The binder covered a stretch of β-sheet and its flanking loops on an archaeal RNA 2',3'-cyclic phosphodiesterase. This surface mixed aromatic and aliphatic side chains with many positively charged arginines and lysines.

The target sequence: MIRSFIAFDLENEEIARNISIFLQKILKHQPKLKIVKVENIHLTIKFLGNINESVAPKIYNILENKINKRYFSDEPLIFKLKKVGNFRKYSIIWISIDGYIDIIQEIKDIIEDELFQKLNIKKDERMDFNPHLTIARLNKKKIDYNTFNLFKNEIKNHKDKEFGKFYLQKIKLKKSILTPKGPIYSDMVF

The starting design, a 64-residue minibinder: MTQKEAFERAKELGEKHGLKFKKLLESLPDEDDGDVYYVFEFEDKKGKEYQVYISDKEEEVIEV

The binder's strands lay across the target's Phe47, Phe87 and Ile92, while its acidic residues paired with target Lys34, Arg88, Arg137 and Lys140. Its first helix met the target loop carrying Asp124, Glu125 and Met127. All structures and binding effects here were computed, and none was tested in the lab. Each trial edited the running best and was compared with it, and only gains were carried forward.

The first trial, Gln3→Tyr, gave a predicted loss. In the first helix, the glutamine had rested against target Asp124 and Glu125 and hydrogen-bonded to the latter's backbone. Tyrosine found no lasting partner, and binder Phe7 also lost its contacts, suggesting a looser hold on the loop.

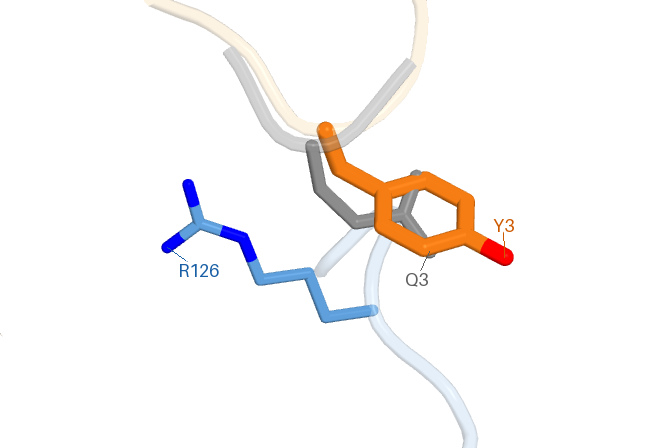
Gln3→Tyr near target Arg126, with the old side chain gray, the new one orange and the target blue. Here and below, any dashes link polar atoms that lie close in one sampled model; the description keeps to bonds found in a majority of the models.

Val39→Tyr, in the second strand, brought a large predicted loss. Valine had sat against target Phe87, and with tyrosine the binder could not be placed reliably. The ring was probably too big for the space.

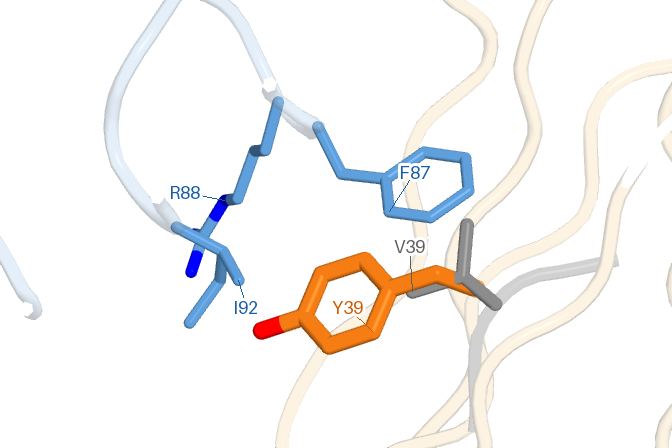
Val39→Tyr beside target Phe87, Arg88 and Ile92.

Ile62→Tyr, in the fourth strand, left predicted binding about the same. Isoleucine had touched target Arg88 and Lys89. Tyrosine stayed against Arg88 and hydrogen-bonded to its backbone, while binder Gln51 lost its own bond there, perhaps an even trade.

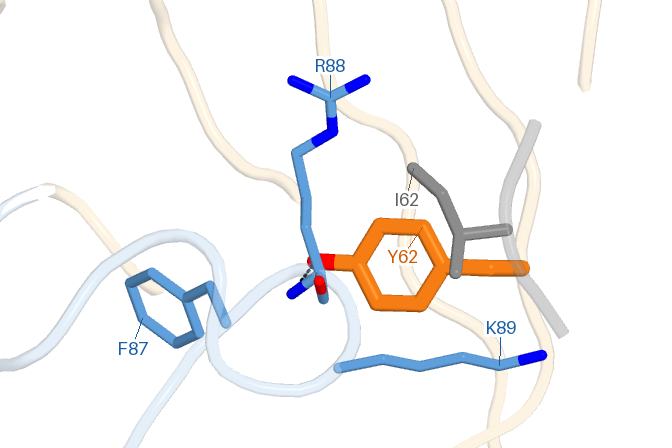
Ile62→Tyr with target Phe87, Arg88 and Lys89.

Tyr37→Arg produced a predicted loss. This second-strand tyrosine had lain against target Ile92 and Arg137 and hydrogen-bonded to Thr134. Arginine kept only the Arg137 contact, bringing like charges together where they probably repelled.

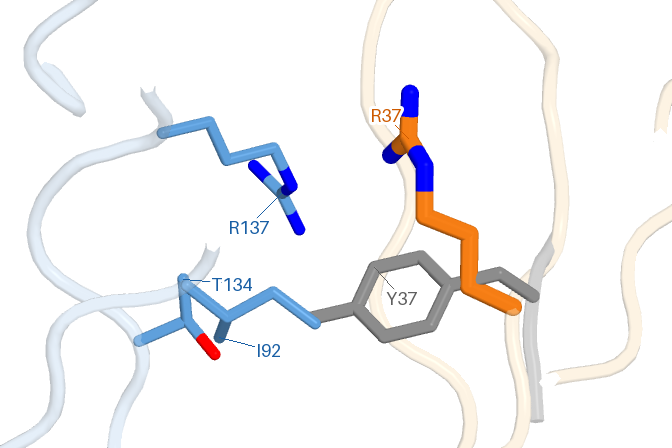
Tyr37→Arg among target Ile92, Thr134 and Arg137.

With Glu31→Gln, in the first strand, the prediction hardly moved. Glutamate had touched target Val36 and Pro183 and hydrogen-bonded to Tyr185, whereas glutamine leaned on target Phe5 and Tyr185. A new salt bridge from binder Asp33 to target Lys34 may have helped offset the missing bond.

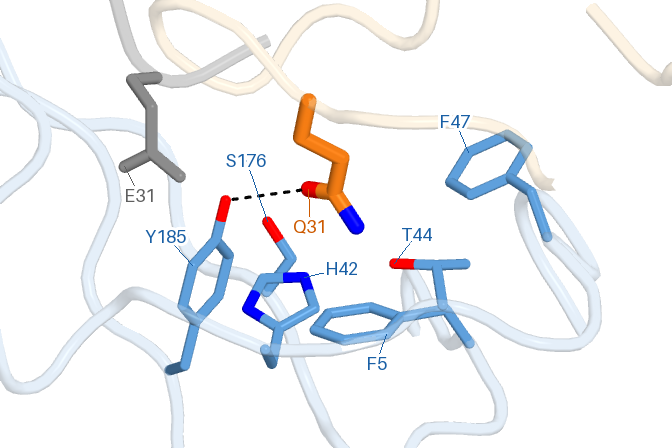
Glu31→Gln with target residues including Phe5, Phe47 and Tyr185.

Phe21→Tyr, in a binder loop, yielded a predicted gain and joined the running best. Phenylalanine had touched target Met127, but tyrosine had no stable target contact, so the site itself did not explain the result. The benefit may have come from the first strand, where binder Glu26, Leu28 and Pro29 newly reached target Asn130, Phe87 and Phe47, respectively, although other contacts disappeared.

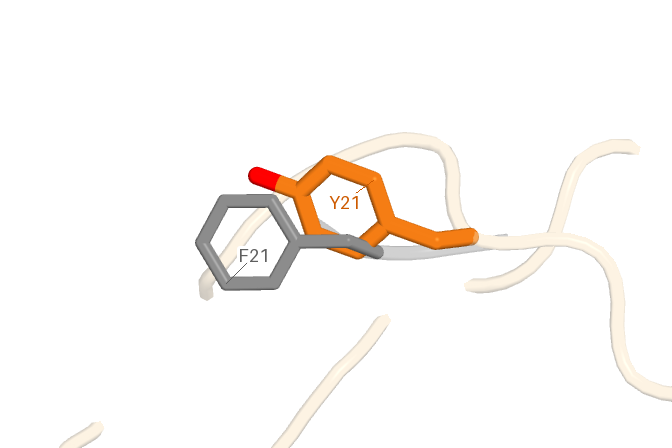
Phe21→Tyr, with no target residue near enough to draw.

Combining Gln3→Tyr with Gln51→Glu led to a large predicted loss. Binder Tyr3 stayed against the target loop but lacked the bond to Glu125, and Glu51, in the third strand, preserved glutamine's contacts with target Phe87 and Arg88. The binder shifted, and its Phe7 left target Met127. Tyrosine had already been costly in the earlier background, but the two effects could not be separated here.

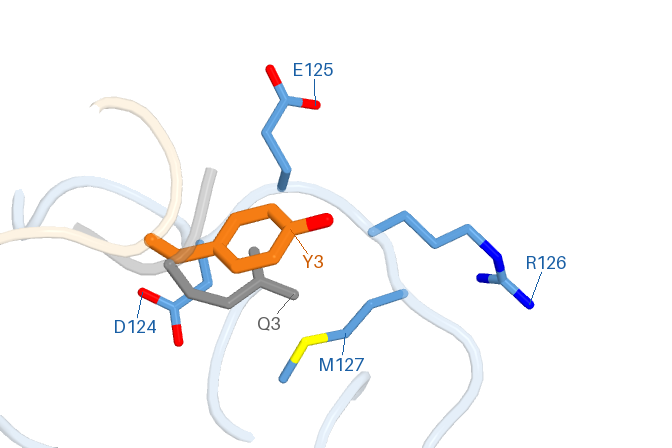
Gln3→Tyr against target Asp124, Glu125, Arg126 and Met127.

The first-strand pair Glu26→Asp and Pro29→Ala gave a predicted gain, and both were carried forward. Glutamate had hydrogen-bonded to target Asn130 and His132; the shorter aspartate kept the His132 bond and nestled against that ring and Phe87. Alanine only grazed target Phe47, where proline had rested. The binder's N-terminal end also rearranged, with the backbone of Gln3 and Lys4 bonding to target Asp124. Neither edit could be credited alone.

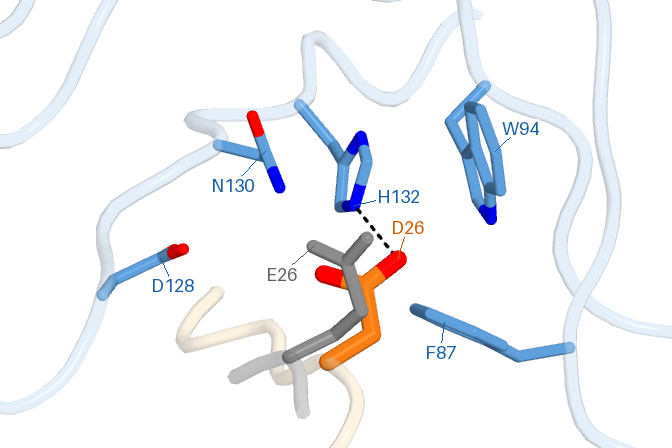
Glu26→Asp with target residues including Phe87, Asn130 and His132.

Asp33→Phe with Gln51→Met caused a large predicted loss. The loop aspartate's salt bridge to target Lys34 gave way to broad phenylalanine contact around target Lys34 and Arg137. Methionine stayed on target Phe87 but lost glutamine's bond to the Arg88 backbone, and the binder moved. Added hydrophobic contact apparently could not replace the polar links.

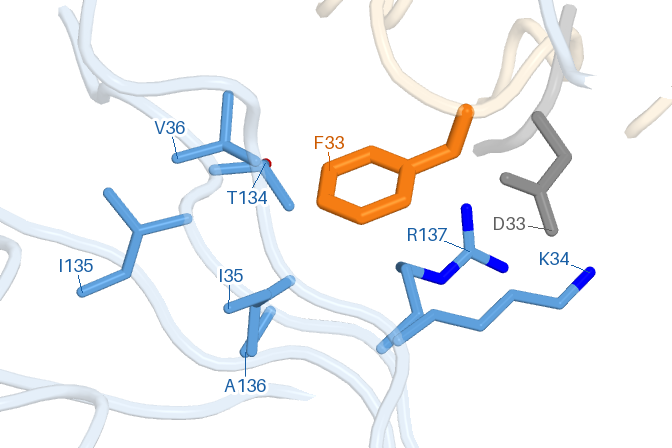
Asp33→Phe between target Lys34 to Val36 and Thr134 to Arg137.

Lys4→Asn, in the first helix, was neutral in the prediction. Lysine had touched target Glu125 and bonded through its backbone to Asp124. Asparagine bonded to the backbone of target Lys123 and Glu125, possibly balancing the loss of binder Glu5's salt bridge to target Lys122.

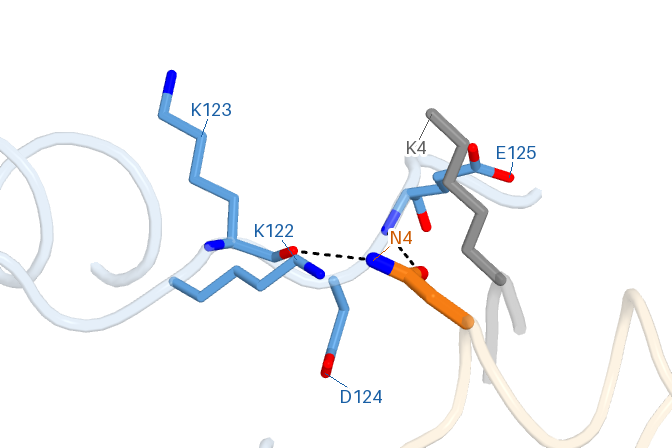
Lys4→Asn beside target Lys122, Lys123, Asp124 and Glu125.

Tyr53→Asn and Ile62→Leu together resulted in a large predicted loss. Both strand positions still touched target Arg88, but the first lost Ile92 and the second Lys89. Binder Gln51 also left target Phe87. Thinner packing was a likely cause, though each edit's share was unclear.

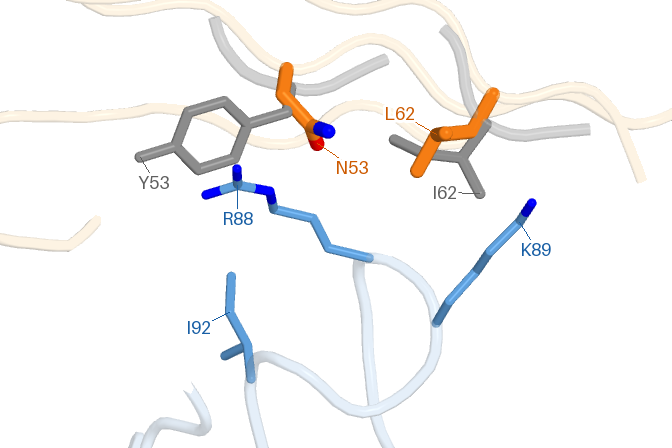
Tyr53→Asn and Ile62→Leu with target Arg88, Lys89 and Ile92.

For Glu60→Phe, the predicted loss was large. The fourth-strand glutamate had formed salt bridges with target Arg88 and Lys140, which an uncharged ring cannot do. That may be why no dependable binding arrangement emerged.

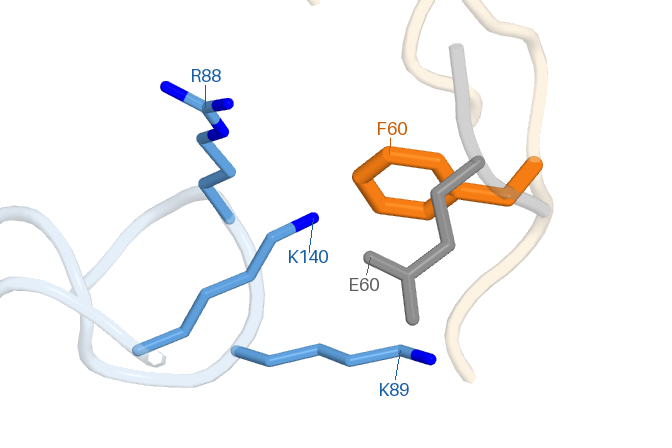
Glu60→Phe near target Arg88, Lys89 and Lys140.

Gly34→Gln also gave a large predicted loss. The loop glycine's backbone had hydrogen-bonded to target Arg3, whereas glutamine merely brushed that residue and the binder was displaced. Glycine allows backbone shapes that other residues resist, and this loop may have needed one.

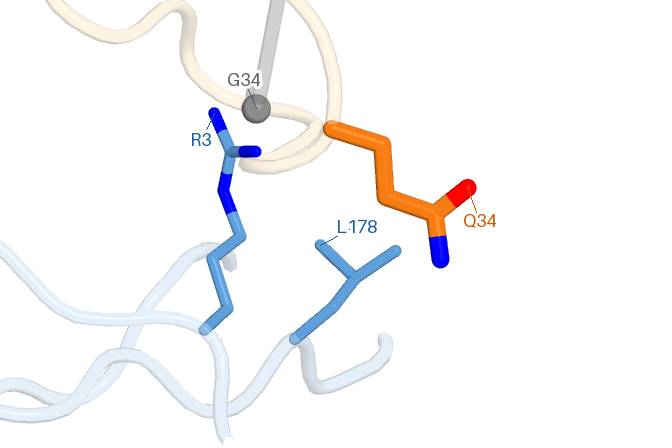
Gly34→Gln beside target Arg3 and Leu178.

Glu5→Tyr, in the first helix, came with a large predicted loss. The salt bridge to target Lys122 vanished, and tyrosine found no consistent partner. The neighboring backbone bonds to target Asp124 went too, suggesting that the charge pair had helped position the helix.

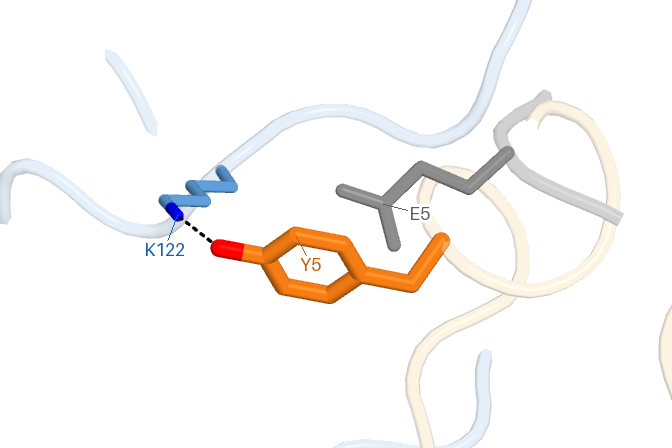
Glu5→Tyr near target Lys122.

Asp26→Glu plus Glu41→Gly produced a predicted loss. The restored glutamate still touched target Phe87 and bonded to His132, but no longer lay against the histidine. Glycine removed a second-strand contact with target Phe87 and may have weakened the strand. Either edit could have been responsible.

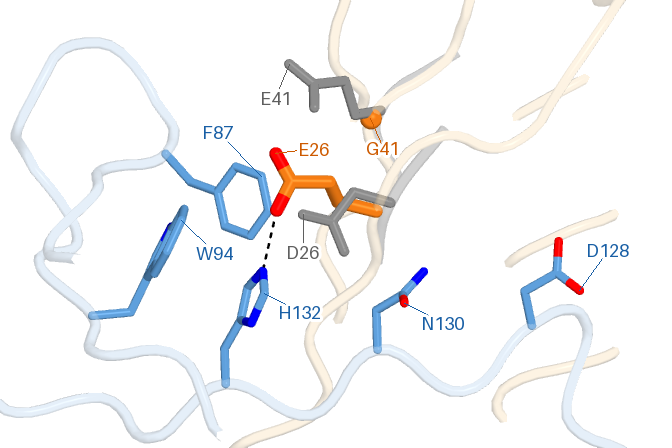
Asp26→Glu and Glu41→Gly with target residues including Phe87 and His132.

Leu24→Met, in the first strand, registered a large predicted loss. Methionine settled against target Met127, which leucine had scarcely reached, but the binder shifted and lost its backbone bonds to target Asp124. The closer local contact may have come at the expense of the overall fit.

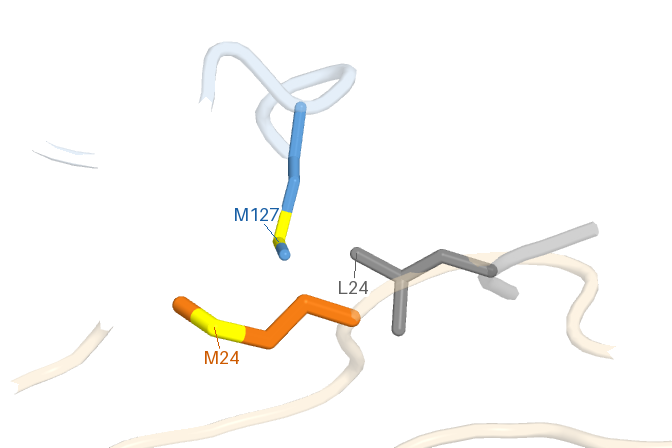
Leu24→Met beside target Met127.

Ile62→Gln led to a large predicted loss. Glutamine kept the contact with target Lys89 but lost Arg88, and the binder helix's bonds to target Asp124 disappeared. Since tyrosine had been tolerated, this position probably needed a substantial nonpolar surface against the arginine.

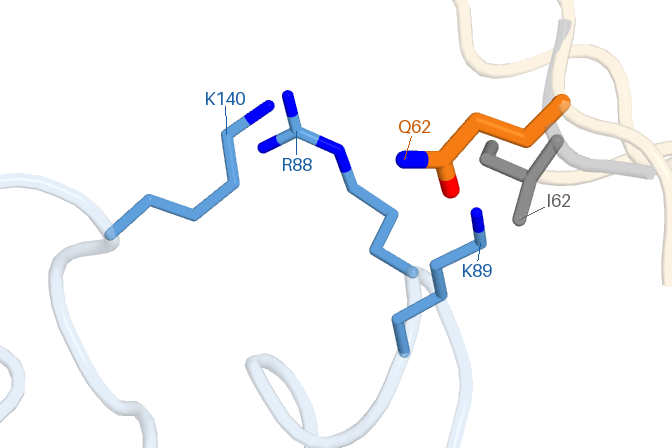
Ile62→Gln with target Arg88, Lys89 and Lys140.

Gly34→Leu with Glu60→Arg brought a large predicted loss, and the complex could not be modeled with confidence. The edits replaced the glycine that had bonded to target Arg3 and reversed the charge that had paired with target Arg88 and Lys140. Earlier substitutions at each position had been costly, so both may have contributed.

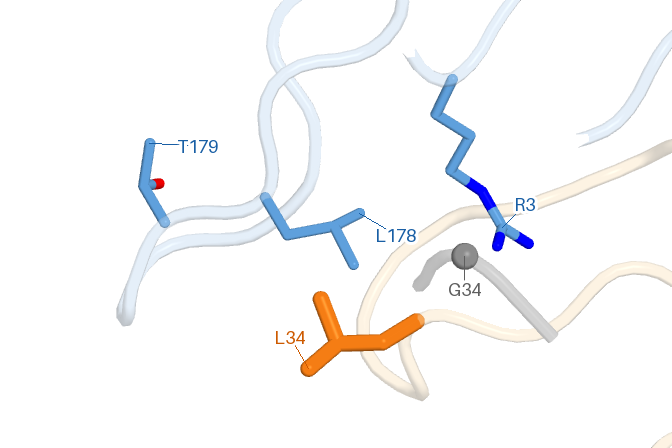
Gly34→Leu near target Arg3, Leu178 and Thr179.

The overall best was the design from the eighth trial, carrying Phe21→Tyr, Glu26→Asp and Pro29→Ala. It showed a large predicted gain over the start and a confidently modeled interface.

Its sequence: MTQKEAFERAKELGEKHGLKYKKLLDSLADEDDGDVYYVFEFEDKKGKEYQVYISDKEEEVIEV

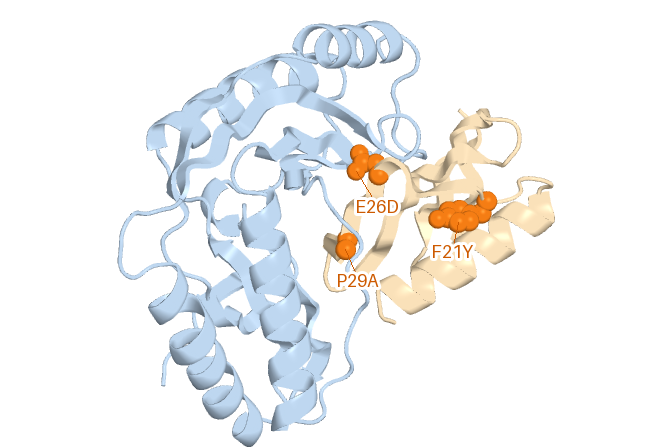
The final complex, with the target pale blue, the binder pale orange and the side chains changed from the start as orange spheres.

Against this target, the predictions favored acidic side chains facing the basic patches: binder Glu5 at target Lys122, Glu60 at Arg88 and Lys140, and the run from Asp30 to Asp33 at Arg3, Lys34 and Arg137. Not every charge was needed, since glutamine was tolerated at binder position 31. They also favored closely fitted packing, with the binder's compact Val39 on target Phe87, its aromatic Tyr37 and probably Tyr53 on target Ile92, and isoleucine or tyrosine at position 62 against target Arg88.

Elsewhere in the binder, the preferred residues were glycine at 34, glutamine at 3, leucine at 24, tyrosine at 21, and Asp26 together with Ala29. The changes to avoid, as modeled, were aromatic rings in place of salt-bridging acids, a positive charge beside target Arg137, and added bulk at binder positions 34 and 39.